The binder covers a surface of short strands and loops on the ferredoxin subunit of 3-phenylpropionate/cinnamic acid dioxygenase from Alphaproteobacteria, where prolines, glycines and aromatic rings lie among a few charged side chains. Every structure and outcome here is computed, and none is measured.

The target sequence: MADHIICRTDEIAEGAARRVEIGGRVIAIFNLGHRFAAITNRCPHEGAELCHGKVAAFISADGPGDYRTEDEKIMVRCPWHGWEFDLANGRSYCDPNRMRVKTFDVEVKPGETLAEGPYQAEIFEVRTEDDYVVLSI

The starting design, an 87-residue minibinder and our first running best: RFLGDRDRGQFTASYRELRDLFRELSDDARRKIRRLDRLRRRDDEDDDIEAIPIELRDGRFAYNFRVFYSPRDDLFFVQYQRYRLRR

Folding the sequences together gives this model.
Amino acid sequence: MADHIICRTDEIAEGAARRVEIGGRVIAIFNLGHRFAAITNRCPHEGAELCHGKVAAFISADGPGDYRTEDEKIMVRCPWHGWEFDLANGRSYCDPNRMRVKTFDVEVKPGETLAEGPYQAEIFEVRTEDDYVVLSI
Amino acid sequence: RFLGDRDRGQFTASYRELRDLFRELSDDARRKIRRLDRLRRRDDEDDDIEAIPIELRDGRFAYNFRVFYSPRDDLFFVQYQRYRLRR
């Protein structure tokens, strides 16, 4: 398992996603505002890229006609056939045990904690005043 | 038939299929389906339609539907929860 510095936090707009490829894996990283989420960028149904999916809070119902928005349950909806996956755990709404995606640890780290020695400047400049998205694979 | 035996499910449908499914449910369901039709015809919108809740009752069960429009394929994504009615 290794940590990968992906980009500055401001390079992914809130509600948007970034497609990254690391070690042969294609991962979608989502900016959810107060946090980031990362999942395999492939819908298990027929292989659509989930980075193109719509991100929205889940609308649930506790009984007939009793609809509410679950503000803390953020889903990505697959653009091909509408499968929704919970960005916290990768499980689909409609078939959570069979239709799911792998999630990855992603966090925000200040540039101050990431800046070490001259070698970082050669591949990816890390500025001490910026915050960065760090993906653990 | 679009509705299976499970308490949750999903399917895709054309506007015609969706209209036919909901045709005899209620004035409210018909209004919501007509709204979906108007929204999909707007050329300047790039948005998915947010979930539009539609309730259906069929004796022993009620269904809550979440319906989304996909402009890419001109189809609707339909997700439902099925609830057993009391008694």

## Position 65

The binder's Phe65, in strand 3, makes a backbone hydrogen bond with target Tyr67. What does F65D do?

The calculation strongly disfavors it and cannot place the binder reliably. Aspartate is a poor strand former, so it may unsettle the backbone that makes this bond.

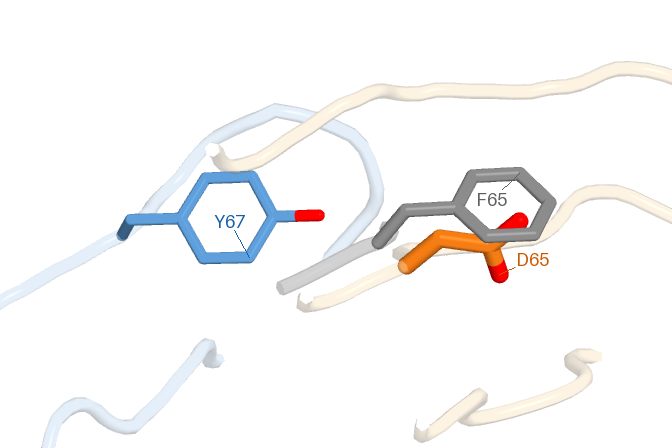
F65D near target Tyr67, with the old side chain gray, the new one orange and the target blue. In every panel, a dashed line is a polar contact in that particular model; the text follows the consensus of the predictions, so the two can differ.

## Position 55

In strand 2, binder Glu55 rests against target Pro64. Does E55Y suit that spot?

This mutant is strongly disfavored, with no dependable arrangement of the complex. Rings often stack well on proline, so the old contact does not explain the result.

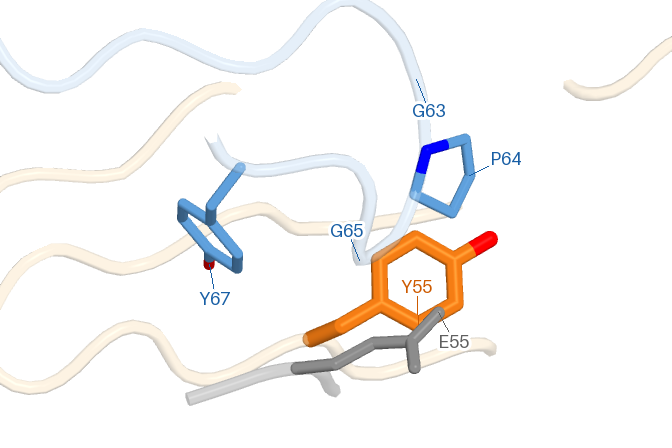
E55Y, laid onto the earlier pose, beside target Pro64 and Tyr67.

## Position 72

From a binder loop, Arg72 leans on target Trp80. How does R72M fare?

It is disfavored by the calculation, and its placement becomes uncertain. Methionine could also lie against tryptophan, so the cause is unclear.

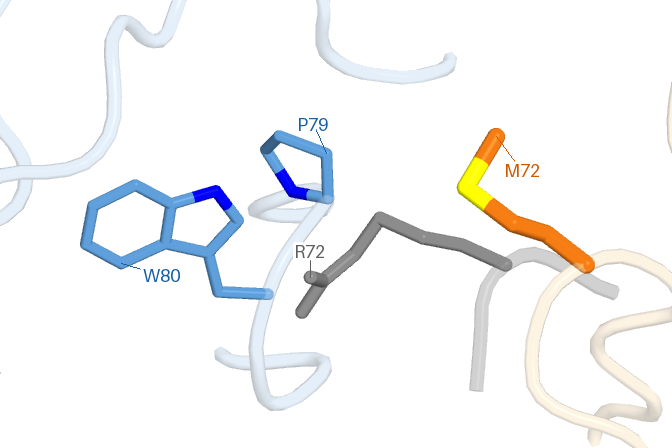
R72M beside target Pro79 and Trp80.

## Strands 2 and 3

Binder Ile54 grazes target Tyr67, and binder Ala62 meets target Pro64. The binder's Asn64 hydrogen-bonds to the target backbone at Gly63 and Gly65, while its Arg66 does so at Ile59 and pairs with target Glu84. What follows from I54V, A62Y, N64H and R66Y?

The set is heavily disfavored, leaving no trustworthy complex. The new rings may crowd the target loop and break those polar bonds.

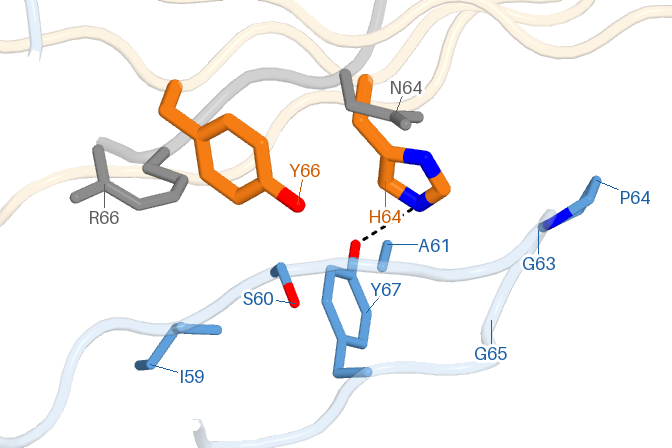
N64H and R66Y near target Ile59, Gly63, Pro64 and Gly65.

## Positions 66 and 77

Binder Arg66 forms a salt bridge with target Glu84, and binder Phe77, in strand 4, covers target Pro79 through Gly82. What about R66N with F77L?

The calculation strongly disfavors the pair and finds no clear fit. Shorter side chains may fall short of these partners, though their effects cannot be separated.

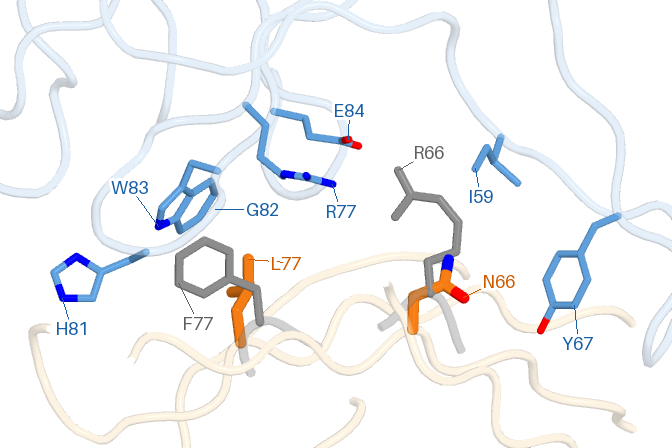
R66N and F77L near target Ile59, His81 and Glu84.

## Positions 10, 35, 51 and 83

Binder Gln10 hydrogen-bonds to the backbone of target His81, and binder Tyr83 to that of target Ala61. The binder's Ala51 brushes target Ile59, while its helical Arg35 has no lasting contact. Where do Q10L, R35L, A51F and Y83F take us?

This mutant is favored by the calculation and becomes the running best. Leu10 lies against target Gly82, Trp83 and Cys94, Phe51 against target Ile59 and Tyr67, and Phe83 against target Asp62 through Pro64, while Leu35 stays out of contact. Added nonpolar burial plausibly outweighs the lost hydrogen bonds and a lost salt bridge from binder Arg6 to target Asp95, but no single edit can take the credit.

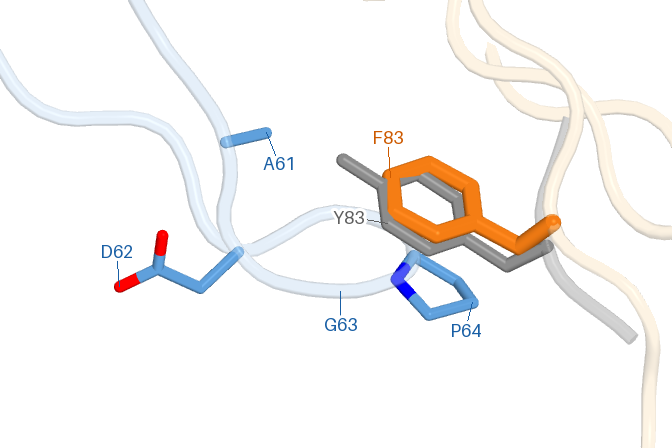
Y83F beside target Ala61 through Pro64.

## Positions 48, 51, 73 and 83

The binder's Phe51 and Phe83 hold the contacts just described, its Asp48 meets target Lys54, and its Asp73 skims target Pro79. How do D48W, F51N, D73Q and F83H compare?

They are strongly disfavored, and the binder has no settled position. Making both phenylalanine sites more polar may undo useful packing.

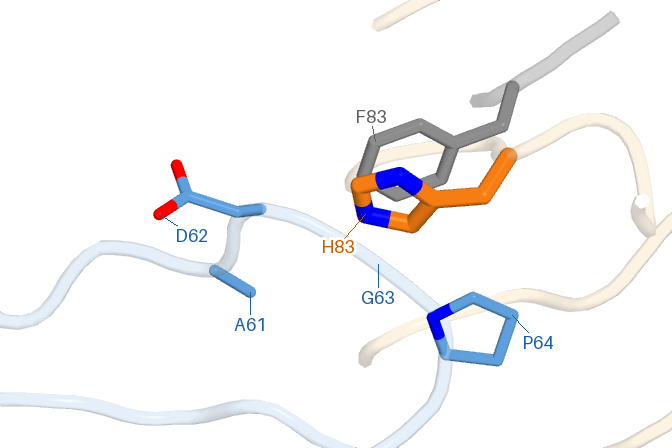
F83H beside target Ala61 through Pro64.

## Position 83

On strand 4, binder Phe83 covers target Asp62, Gly63 and Pro64. What does F83T do alone?

The calculation disfavors it. Thr83 only grazes target Ala61 and Asp62, and binder Phe51 loses target Tyr67. A broad ring probably covers this loop better than a short, branched side chain.

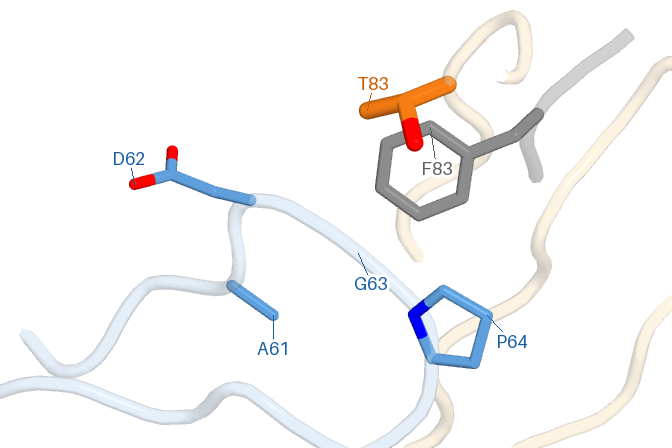
F83T beside target Ala61 through Pro64.

## Positions 2, 8, 53 and 70

Binder Arg8 hydrogen-bonds to the backbone of target Tyr93. The binder's Pro53 meets target Tyr67, its Ser70 brushes target Pro79, and its Phe2 has no stable partner. What comes of F2Y, R8L, P53L and S70F?

The combination is sharply disfavored, without a reliable docking. Losing the arginine's hydrogen bond or the proline's compact shape could contribute.

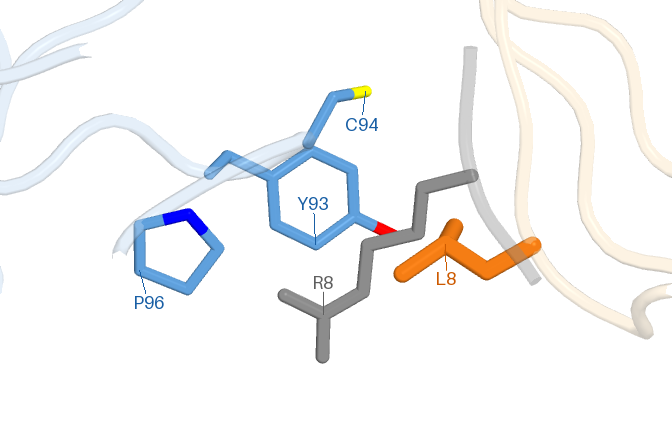
R8L near target Tyr93, Cys94 and Pro96.

## Across the sheet

Binder Pro53 and Phe77 touch target Tyr67 and Pro79 through Gly82, respectively. Binder Asn64 hydrogen-bonds to target Gly63 and Gly65, and binder Gln81 to target Ala61 and Tyr93. What should we expect of P53E, N64F, F77H and Q81R?

The calculation strongly disfavors them and leaves the complex unresolved. Phenylalanine cannot make asparagine's side-chain hydrogen bonds, which is one possible cause.

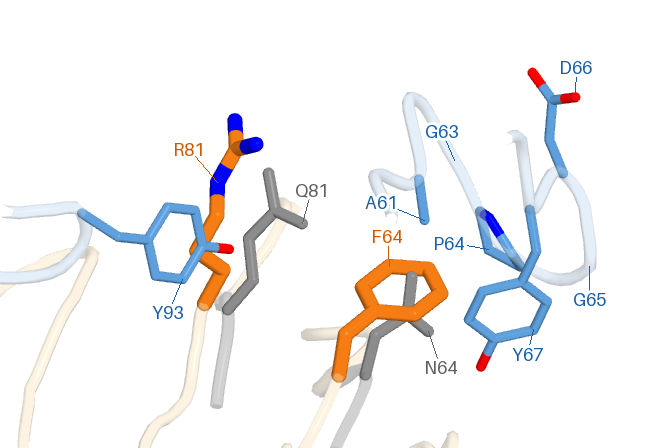
N64F and Q81R near target Ala61, Gly63, Gly65 and Tyr93.

## Positions 9, 53, 55 and 83

Binder Gly9 skims target Cys94, while binder Pro53, Glu55 and Phe83 line the target loop from Asp62 to Tyr67. How about G9E, P53V, E55N and F83V?

This mutant is heavily disfavored, and no convincing placement emerges. Valine at 83 may share threonine's lack of reach, though the other edits could matter too.

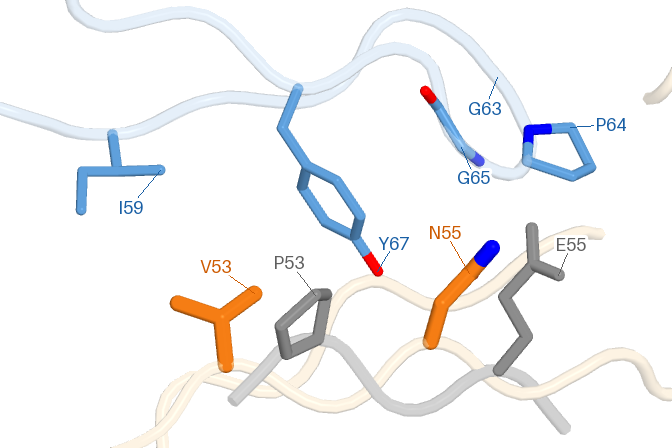
E55N and P53V near target Pro64, Gly65 and Tyr67.

## Positions 72 and 74

In the running best, neither Arg72 nor Asp74 keeps steady contact with the target. Do R72I and D74G matter?

The pair is favored by the calculation and carried forward. Neither new residue holds a contact. Elsewhere, binder Phe2 gains target Pro64, while binder Thr12 loses target His81 and binder Arg66 loses its hydrogen bond to target Ile59. These shifts hardly explain the gain; perhaps glycine eases the turn into strand 4.

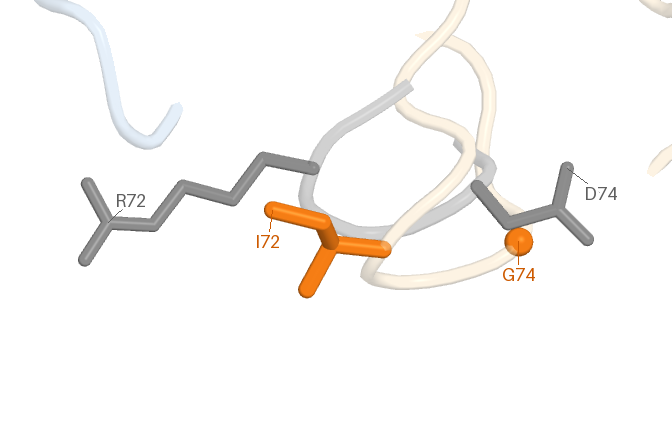
R72I and D74G, with the old binder laid onto the new pose.

## Strand 1

Binder Arg8 bonds to the backbone of target Tyr93, and binder Leu10 sits against target Trp83 and Cys94. What happens with R8Q and L10Q?

The calculation strongly disfavors this mutant and cannot seat it with confidence. Strand 1 may lose useful packing, although the starting design docked with Gln10.

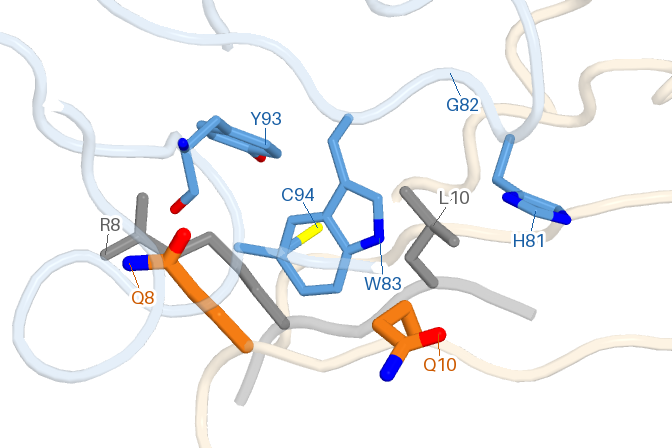
R8Q and L10Q near target Trp83, Tyr93 and Cys94.

## Position 47

Asp47, in a binder loop, has no regular target partner. What does D47Q change?

It is neither favored nor disfavored, so the running best keeps Asp47. Binder Arg66 regains its bond to target Ile59, but Gln47 stays out of contact, which probably accounts for the tie.

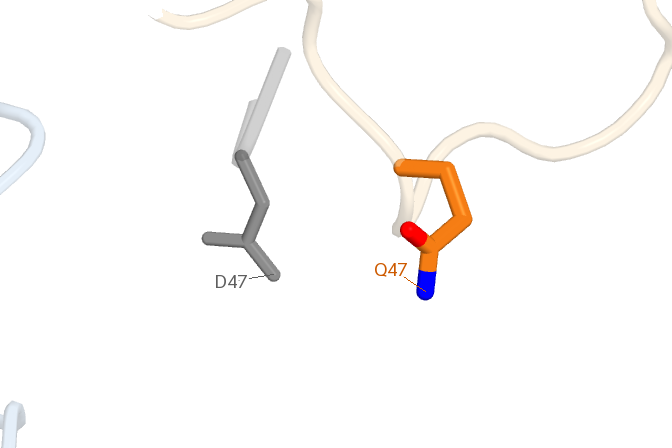
D47Q, with the old binder laid onto the new pose.

## Position 53

Binder Pro53 now rests on target Gly65. How does P53S compare?

Serine is disfavored by the calculation. It touches target Tyr67 instead, and binder Arg66 recovers its bond to target Ile59. The contacts give no clear reason, but proline's rigidity may help shape strand 2.

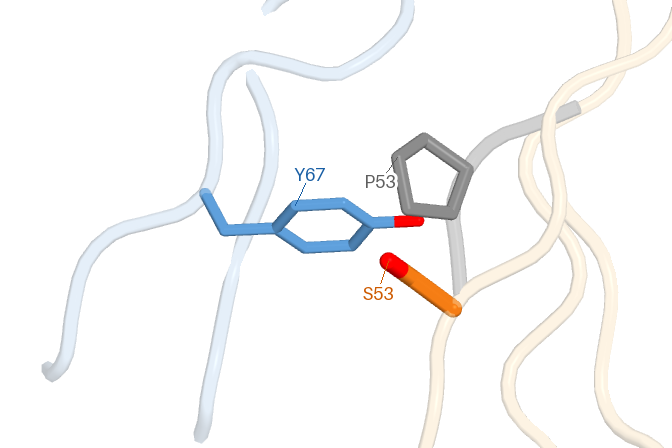
P53S near target Tyr67, with the old binder laid onto the new pose.

## Position 56

The binder's loop residue Leu56 makes no sustained target contact. What do you expect from L56D?

The calculation strongly favors it, giving a new running best. Asp56 has no steady contact either, but binder Asp44 and Asp48 now engage target Lys54, and binder Ile49 meets target Arg77. Binder Phe2, Arg8 and Leu10 lose some contact. The benefit seems indirect: aspartate may suit an exposed turn better than leucine.

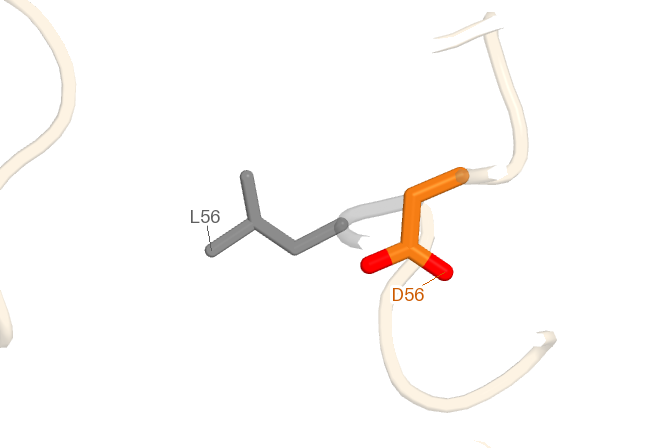
L56D, with no target residue close enough to draw.

## Positions 10 and 68

Binder Leu10 touches target Cys94, and binder Phe68, in strand 3, nestles against target Arg77 and Pro79 through Gly82. How do L10R and F68Y fare?

They are disfavored, even though Arg10 adds target Trp83 and Tyr68 hydrogen-bonds to the backbone of target Pro79. Stripping water from these polar groups may cost more than the new contacts repay.

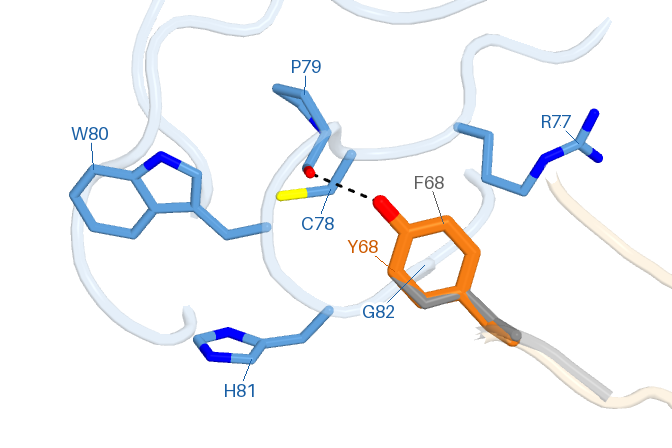
F68Y beside target Arg77 through Gly82.

## Positions 10, 53, 64 and 70

Binder Leu10 meets target Cys94, and binder Pro53 meets target Gly65 and Tyr67. The binder's Asn64 bonds to the target backbone at Gly63 and Gly65, and its Ser70 at Trp80. What about L10H, P53Y, N64Y and S70D?

The calculation strongly disfavors the set. His10 adds target Trp83, Tyr53 reaches target Pro64, Tyr64 lies on target Ala61 and Tyr67, and Asp70 touches target His81. The old hydrogen bonds vanish, as does a backbone bond from binder Ile52 to target Tyr67, suggesting that bulk spoils a close fit.

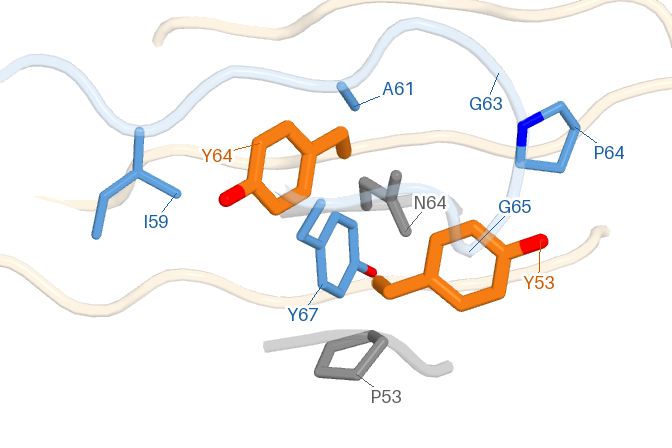
N64Y and P53Y near target Ala61, Pro64 and Tyr67.

## Positions 68 and 77

Binder Phe68 spans target Arg77 and Pro79 through Gly82, while binder Phe77 touches target His81. What do F68L and F77T do?

This mutant is strongly disfavored by the calculation. Leu68 keeps only target Arg77 and Gly82, and Thr77 scarcely reaches target His81. The smaller side chains probably leave this loop poorly covered.

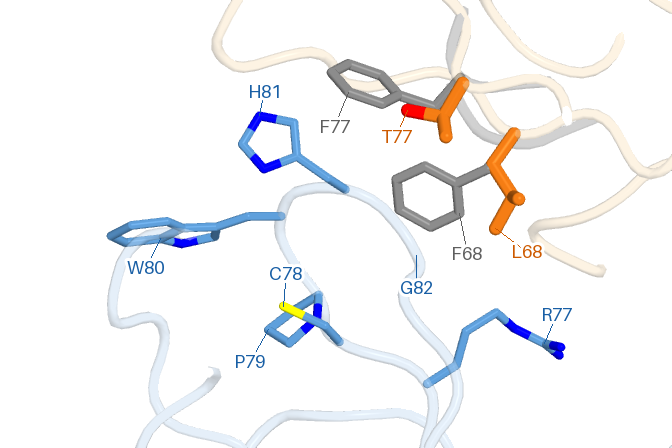
F68L and F77T beside target Arg77 through Gly82.

## What the target wants

The overall best carries Q10L, R35L, A51F, L56D, R72I, D74G and Y83F. It is strongly favored over the start, and its interface is confidently predicted.

Its sequence: RFLGDRDRGLFTASYRELRDLFRELSDDARRKIRLLDRLRRRDDEDDDIEFIPIEDRDGRFAYNFRVFYSPIDGLFFVQYQRFRLRR

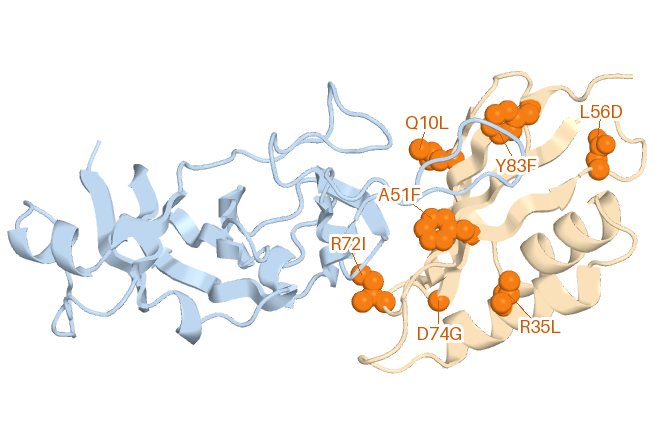
The final complex, with the target pale blue, the binder pale orange and the changed side chains as orange spheres.

The predictions favor a sheet that covers the target's loops with nonpolar side chains. Binder Phe51 lies on target Ile59 and Tyr67, binder Phe83 on target Asp62 through Pro64, binder Phe68 and Phe77 around target His81, and binder Leu10 on target Cys94.

Among these, they favor keeping the binder's compact Pro53 and well-placed polar groups: its Asn64 for the target's glycine backbones, its Arg66 for target Glu84, and its backbone at Ile52 and Phe65 for target Tyr67. An acidic binder loop meets target Lys54 and Arg77. They also favor binder Asp56, and Ile72 together with Gly74, although none had a steady contact when introduced.

The predictions argue against shrinking the contacting rings, putting aspartate at binder position 65 or tyrosine at 55, and crowding positions 53 and 64. Much of that evidence comes from combined edits, so it speaks more firmly about patches than about single residues.